# Nanobody design against a Methylobacterium DUF3572 family protein

Target, a DUF3572 family protein from an unclassified Methylobacterium: MNRKSLQDDGSTRATAADHNLAVDVLGWMVADEDRLFPFLNATGLSPEDVRASLSDPAFLVGVLDHVMGDEPVLLACAQGLDIKPERIAAAWRRLSPQQSDEF

Starting nanobody, numbered sequentially along its chain: QVQLVETGGGLVQAGGSLRLSCAASGSTSSVVFYGWFRQAPGKEREFVATIGRRSGSTYYADSVKGRFTISRDNGKNMVYLQMHSLKPEDTAIYYCAAFAPSPEIRGSLDAYWGQGTQVTVSS

Folding the sequences together gives this model.
Amino acid sequence: MNRKSLQDDGSTRATAADHNLAVDVLGWMVADEDRLFPFLNATGLSPEDVRASLSDPAFLVGVLDHVMGDEPVLLACAQGLDIKPERIAAAWRRLSPQQSDEF
Amino acid sequence: QVQLVETGGGLVQAGGSLRLSCAASGSTSSVVFYGWFRQAPGKEREFVATIGRRSGSTYYADSVKGRFTISRDNGKNMVYLQMHSLKPEDTAIYYCAAFAPSPEIRGSLDAYWGQGTQVTVSS
Repeated sequence: MNRKSLQDDGSTRATAADHNLAVDVLGWMVADEDRLFPFLNATGLSPEDVRASLSDPAFLVGVLDHVMGDEPVLLACAQGLDIKPERIAAAWRRLSPQQSDEF
Repeated sequence: QVQLVETGGGLVQAGGSLRLSCAASGSTSSVVFYGWFRQAPGKEREFVATIGRRSGSTYYADSVKGRFTISRDNGKNMVYLQMHSLKPEDTAIYYCAAFAPSPEIRGSLDAYWGQGTQVTVSS
């Protein structure tokens, strides 16, 4: 059984790599209070809650929403992670509910 | 690793003032922000105030806005909480905290706590 064959065509479905990228973006964000505090305030989470939220897909989508909503931050994040900004945007689209195949 | 030592707690009459100090040492360059939290008997620990290590941006719980001021001395790794107009309901153990990115768990923060200092506000 070929578990990866359905995703070789430039898949629109989120992958484990997209999830891992979202976690890496969060790691970059928590290193800077000016990026972290606005996000925590908007979500109502305390700094203590960040670890517990790592397993919540909605939390990770919220991290990408924050970065995607501020182009200078997106470009700095891409540079800091040594990836292209398009990779972050693609992960954001695949992980976001509004980019899913929902009805 | 970050070590935090609070001083300045004590007994004060309502309406009085008190200044708490917190000395930070160790790997302080990794700290993103410092904070003060408090825990009254029989209650959960609650947020009081935070200050960013680089920016100095401050945030306060509504219950202390206008009465408490968090500040820091960049050159000495000191964090302060100046408290005015103290009320009996401010009675608690006050904890200094530092938050830094976790080296073990990507995307997480490590929290470092001091031992706490007692503030008691009498009527």

All structures and binding effects described here were computed, and none was measured.

Candidate 1 had proline in place of the binder's Arg106, in CDR3. The predicted effect was negative, so the starting design remained the incumbent. Arg106 had packed against target Val23 and formed a salt bridge with target Asp24. Proline cannot supply that charge and restricts the backbone, which may explain why no reliable binding arrangement emerged.

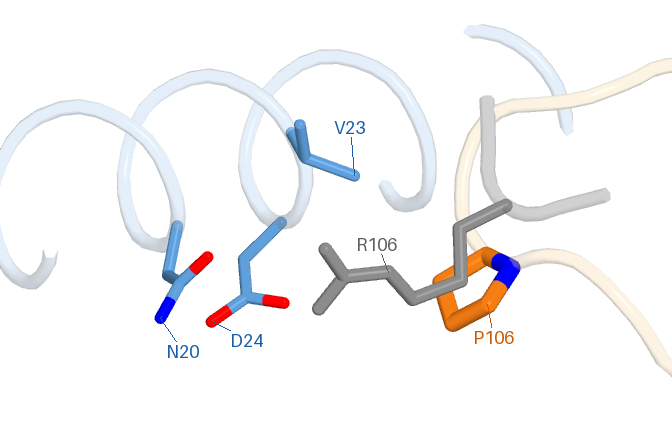
Proline in place of Arg106 near Val23 and Asp24, with the old side chain gray, the new one orange and target residues blue. In every panel, a dashed line is a polar contact in that particular model; the discussion ignores those that don't recur across predictions.

Candidate 2 put methionine in place of Ser57 (CDR2) and asparagine in place of Asp110 (CDR3). With a positive predicted effect, it became the incumbent. Ser57 had only grazed target Glu33 and Asp34, whereas the longer, nonpolar methionine lay against target Phe37. Asn110 gave up a salt bridge to target Arg51, and binder Phe47, Tyr59 and Phe99 gained packing. Neither replacement could be credited alone.

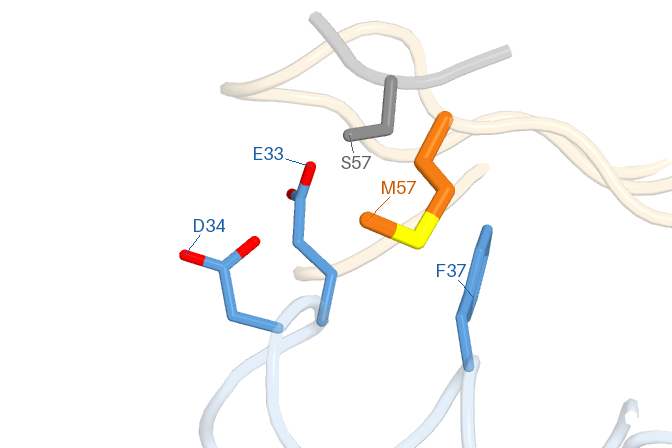
Methionine in place of Ser57, with target Glu33, Asp34 and Phe37.

Candidate 3 carried three CDR3 replacements: lysine for Phe99, proline for Leu109 and leucine for Ala111. The predicted effect was strongly negative. All three original residues had rested against target Arg51, and Leu109 had also hydrogen-bonded to it through the backbone. The complex became uncertain, perhaps because lysine brought like charges together or proline disturbed the loop.

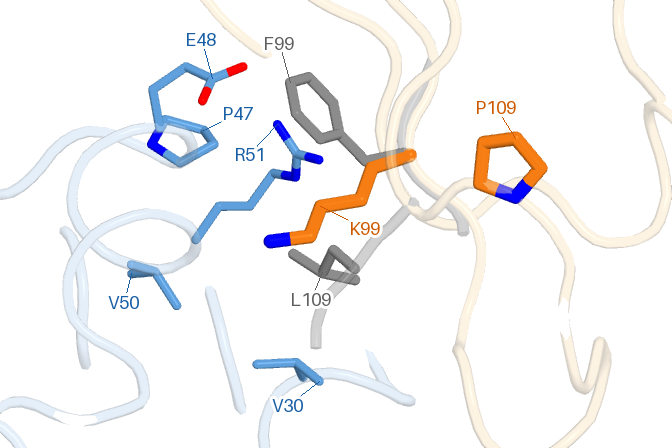
Lysine for Phe99 and proline for Leu109, laid onto the incumbent's pose near target Pro47, Glu48 and Arg51.

Candidate 4 combined leucine in place of Phe33 (CDR1) with isoleucine in place of Gly52 (CDR2), for a strongly negative predicted effect. Phe33 had occupied a hydrophobic patch of target Leu36, Phe37 and Pro47, while Gly52 had sat at the edge of target Glu33 and Phe37. No dependable model showed which replacement was responsible.

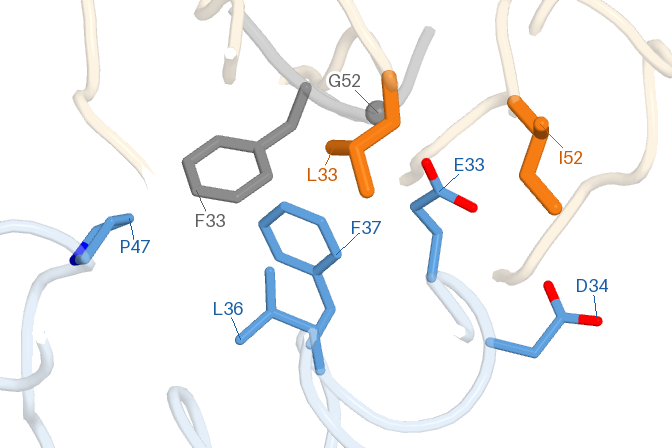
Leucine for Phe33 and isoleucine for Gly52, with target Glu33, Leu36, Phe37 and Pro47.

Candidate 5 had tyrosine in place of Thr50 and arginine in place of Gly52, both in CDR2, and asparagine in place of Arg106. Its predicted effect was heavily negative. Thr50 had packed against target Pro47, and the two larger CDR2 side chains may have crowded that surface. Asparagine also removed the charge that paired with target Asp24. The binder's placement was unresolved.

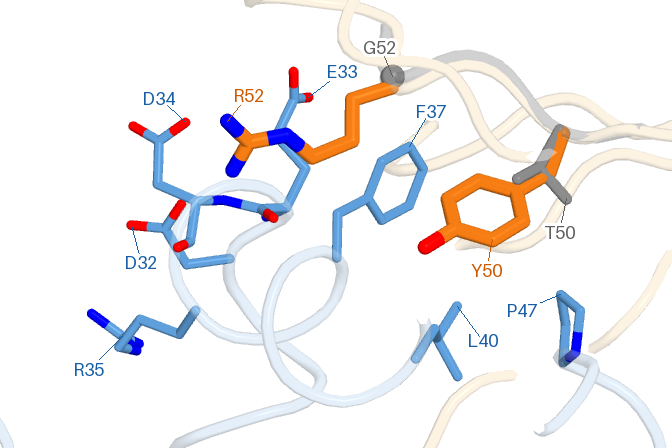
Tyrosine for Thr50 and arginine for Gly52, laid onto the incumbent's pose near target Glu33, Phe37 and Pro47.

Candidate 6 placed isoleucine at Val32 (CDR1), tyrosine at Met57 and proline at Arg106. Again the predicted effect was strongly negative. Val32 had contacted target Ala31, Asp32 and Glu33, and Met57 target Phe37. The new contacts could not be trusted, but Pro106 was a plausible contributor, having already been unfavorable alone.

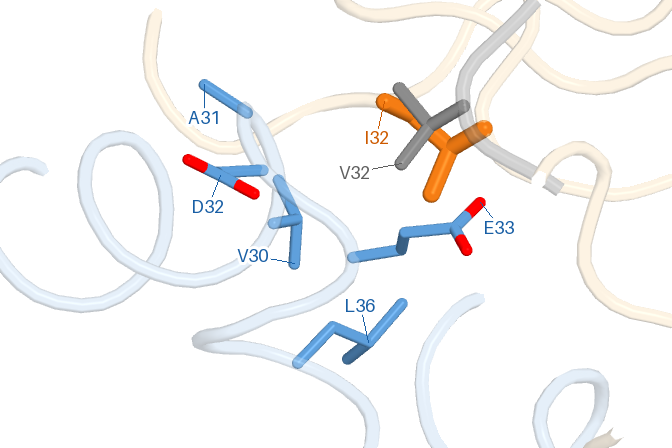
Isoleucine in place of Val32, with target Ala31, Asp32 and Glu33.

Candidate 7 used isoleucine in place of both Val32 and Leu109, and asparagine in place of Gly52. The predicted effect was sharply negative, and no convincing complex formed. Asparagine added bulk where glycine had none, and isoleucine branches closer to the backbone than the leucine that had fitted against target Val30 and Arg51. Either might have disturbed the fit.

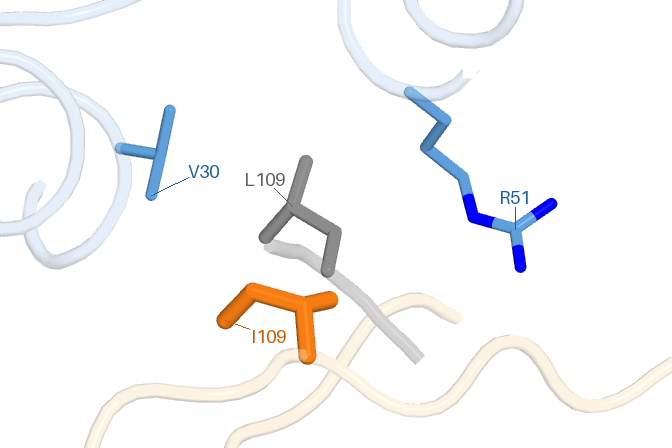
Isoleucine in place of Leu109, laid onto the incumbent's pose beside target Val30 and Arg51.

Candidate 8 paired arginine in place of Tyr59 (CDR2) with isoleucine in place of Leu109. This too had a strongly negative predicted effect. Tyr59 had packed against target Leu40 and Asn41 and hydrogen-bonded to the backbone of target Leu40 and Leu45. Flexible, charged arginine would probably struggle to do both, though Ile109 might also explain the loss of a well-defined complex.

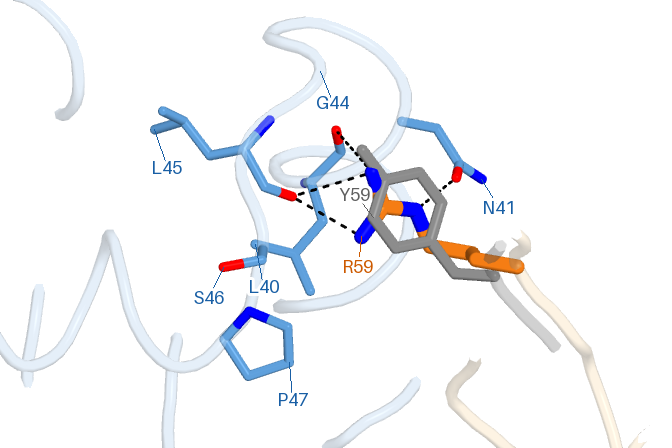
Arginine in place of Tyr59, with target Leu40, Asn41 and Leu45.

Candidate 9 had tyrosine in place of Arg54 and arginine in place of Thr58, both in CDR2. The predicted effect was strongly negative, leaving the binding arrangement in doubt. Arg54 had formed salt bridges with target Asp32 and Asp34, while Thr58 had only brushed target Phe37. Losing the positive charge at this acidic stretch was the likelier cause.

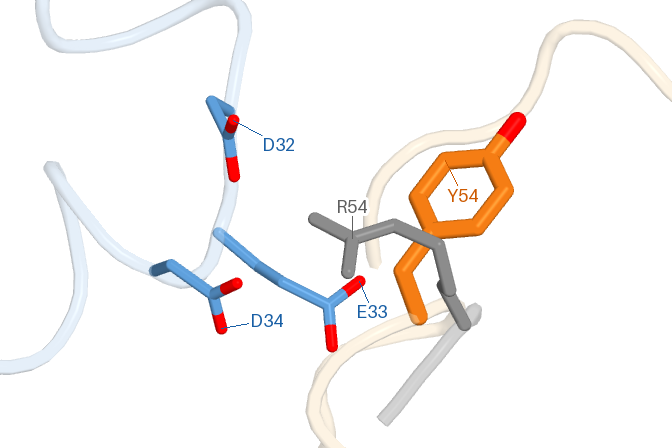
Tyrosine in place of Arg54, laid onto the incumbent's pose near target Asp32, Glu33 and Asp34.

Candidate 10 had only leucine in place of Phe33. Its predicted effect was strongly positive, and it took over as the incumbent. Leucine kept the contacts with target Leu36, Phe37 and Pro47. Binder Phe99 gained packing against target Glu48, while binder Val32 lost its packing. The smaller hydrophobic side chain may have let the surfaces settle together better. The result also pointed to Ile52 as the problem in candidate 4.

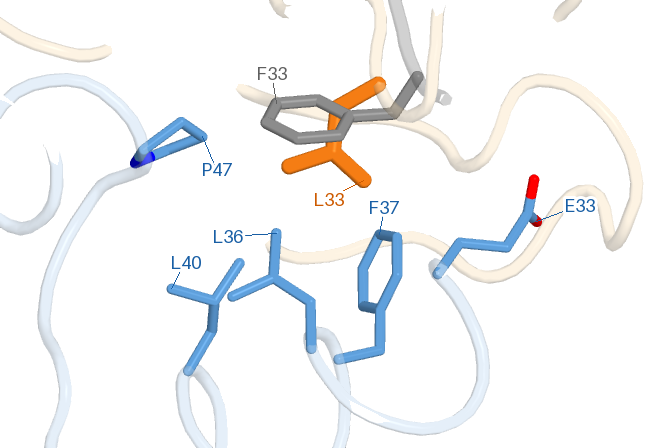
Leucine in place of Phe33, with target Leu36, Phe37 and Pro47.

Candidate 11 introduced asparagine in place of Pro101 (CDR3) and tyrosine in place of Arg106, with a negative predicted effect. Pro101 had packed against target Ala31, which asparagine hardly reached. Tyr106 lay against target Asp24 and Gly27 and hydrogen-bonded to the backbone of target Trp28, but these contacts apparently did not make up for the lost salt bridge and proline packing.

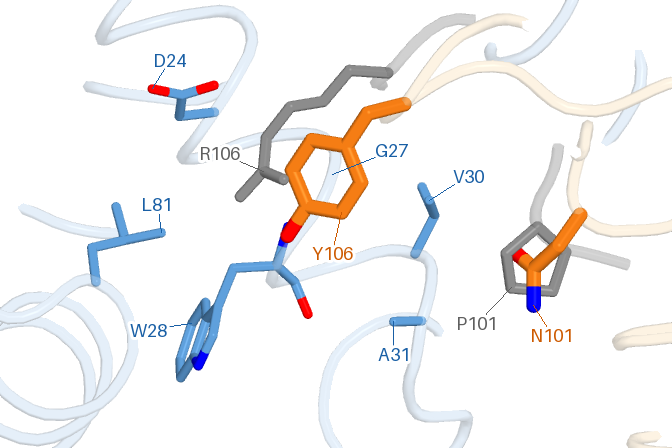
Tyrosine for Arg106 and asparagine for Pro101, with target Asp24, Gly27, Trp28 and Ala31.

Candidate 12 had tyrosine in place of Thr58. The predicted effect was neutral, and the incumbent stayed. Both side chains only skimmed target Phe37, so the ring seemed to find nothing useful to pack against.

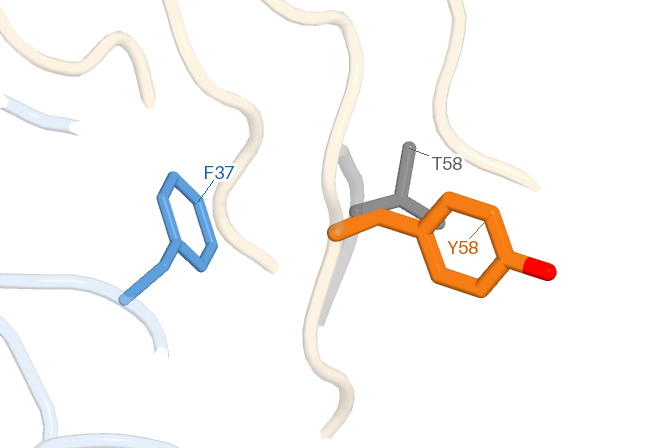
Tyrosine in place of Thr58, with target Phe37.

Candidate 13 put phenylalanine in place of Gly107, in CDR3. A strongly negative predicted effect followed. Glycine had lain lightly over target Val23, Leu26, Gly27, Val30 and Leu54. The ring packed against target Val23, Asp24 and Gly27, but binder Phe99 lost its packing with target Glu48. The added bulk may have shifted the loop out of its preferred fit.

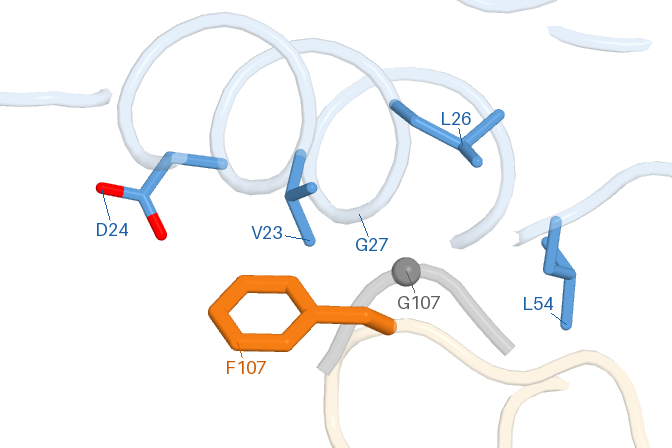
Phenylalanine in place of Gly107, with target Val23, Asp24 and Gly27.

Candidate 14 had isoleucine in place of Thr50, tryptophan in place of Ile51 (CDR2) and phenylalanine in place of Leu109. The predicted effect was negative. Positions 50 and 51 kept their earlier contacts, and Phe109 reached beyond target Val30 and Arg51 to Leu36, Pro47 and Val50. However, binder Phe47 lost target Pro47 and binder Pro101 lost target Ala31, suggesting that extra bulk displaced other parts of the interface.

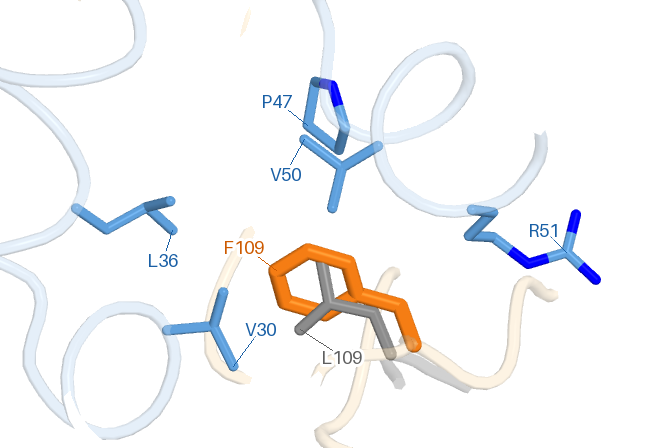
Phenylalanine in place of Leu109, with target Val30, Leu36, Pro47, Val50 and Arg51.

Candidate 15 had alanine in place of Gly107, and the predicted effect was negative. The methyl group added packing against target Val23 and Leu26, so the contacts alone did not explain the result. With phenylalanine having fared worse still, this position seemed to need glycine's small size or backbone freedom.

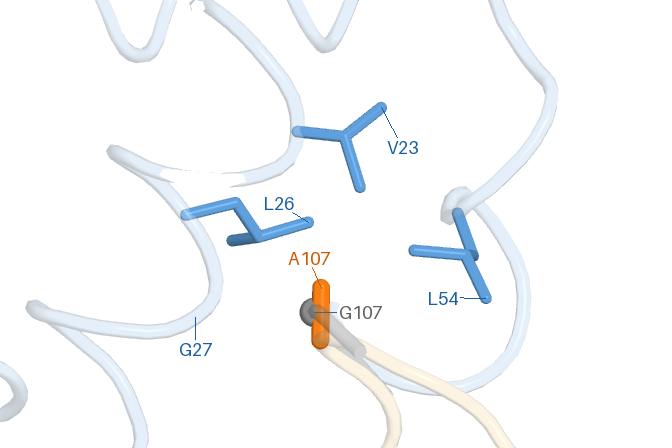
Alanine in place of Gly107, with target Val23 and Leu26.

Candidate 16 brought together isoleucine in place of Val32, asparagine in place of Met57 and histidine in place of Phe99. The predicted effect was positive, making it the incumbent. Ile32 remained peripheral, and Asn57 kept the packing against target Phe37. His99 preserved ring contacts with target Pro47 and Glu48 and added a hydrogen bond to Glu48, which binder Trp113 now also touched. That bond was a plausible source of the gain, though histidine was not tested alone.

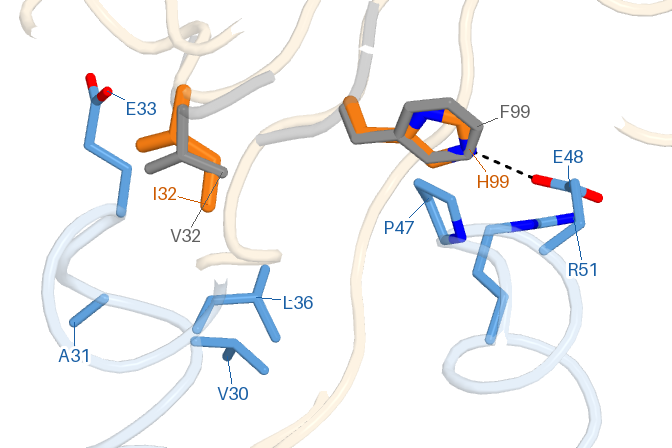
Histidine for Phe99 and isoleucine for Val32, with target Ala31, Glu33, Pro47 and Glu48.

Candidate 17 had leucine in place of Gly52, aspartate in place of Ser55 (CDR2) and glycine in place of Ala111. Its predicted effect was strongly negative, with no credible complex. Ser55 had hydrogen-bonded to target Glu33, which aspartate would be expected to repel. Leucine may have crowded the same region, and glycine removed the methyl group that had met target Arg51.

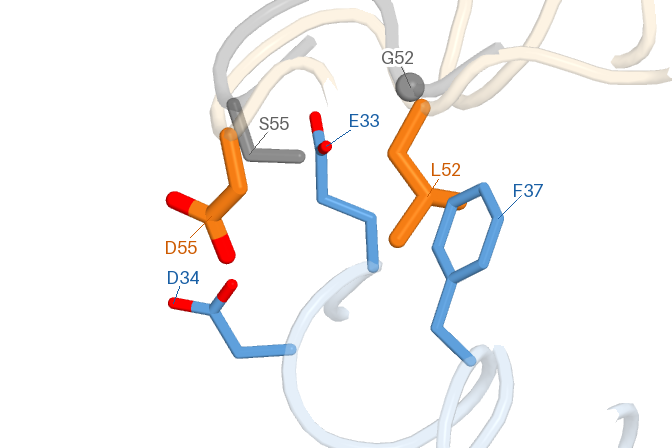
Leucine for Gly52 and aspartate for Ser55, laid onto the incumbent's pose near target Glu33, Asp34 and Phe37.

Candidate 18 had leucine in place of Ile51. The predicted effect was negligible, and the incumbent was retained. Both residues made only glancing contact with target Phe37. Framework Phe37 of the binder gained contact with target Ser46 while binder Thr50 lost target Pro47, apparently an even trade.

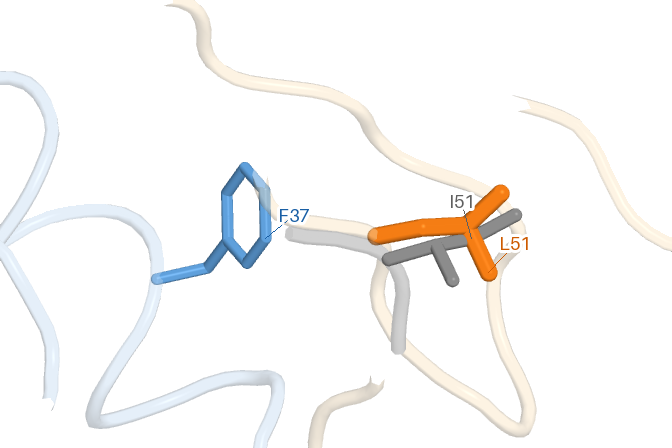
Leucine in place of Ile51, with target Phe37.

Candidate 16 was the best design overall, carrying Ile32, Leu33, Asn57, His99 and Asn110. Its modelled interface was confident, and the predicted effect relative to the start was strongly positive.

Final sequence: QVQLVETGGGLVQAGGSLRLSCAASGSTSSVILYGWFRQAPGKEREFVATIGRRSGNTYYADSVKGRFTISRDNGKNMVYLQMHSLKPEDTAIYYCAAHAPSPEIRGSLNAYWGQGTQVTVSS

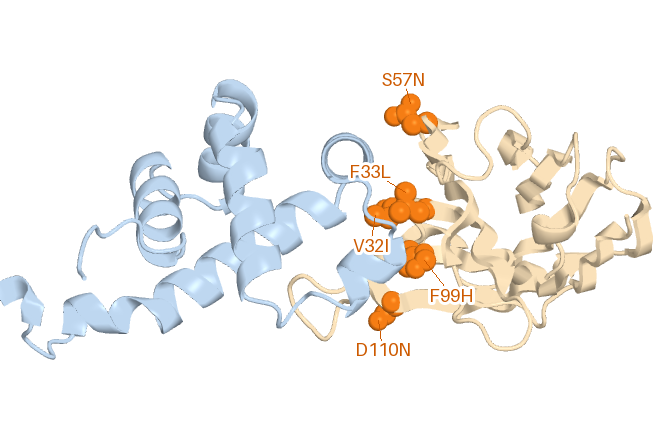
The final complex, with the target pale blue, the binder pale orange and side chains that differ from the start as orange spheres.

The predictions favored a hydrophobic center with moderately sized side chains. Against target Leu36, Phe37 and Pro47, leucine at binder position 33 gave the clearest single improvement over the incumbent. Binder Leu109 covered target Val30, Val50 and Arg51, and Tyr59 combined ring packing with hydrogen bonds to the backbone of the target's Gly44–Leu45 loop.

Around that center, the favored designs matched the target's acidic residues with positive charges or hydrogen-bonding groups: binder Arg106 at Asp24, Arg54 at Asp32 and Asp34, Ser55 at Glu33 and His99 at Glu48. Binder positions 51 and 58 contributed little and tolerated leucine and tyrosine, respectively.

The predictions argued against adding a side chain at binder Gly107, even one that made new contacts, and against proline at 106. Every candidate that replaced binder Gly52, Arg54, Ser55, Tyr59 or Leu109 also fared worse, although each carried other replacements. Gly52, like Gly107, appeared best left without a side chain.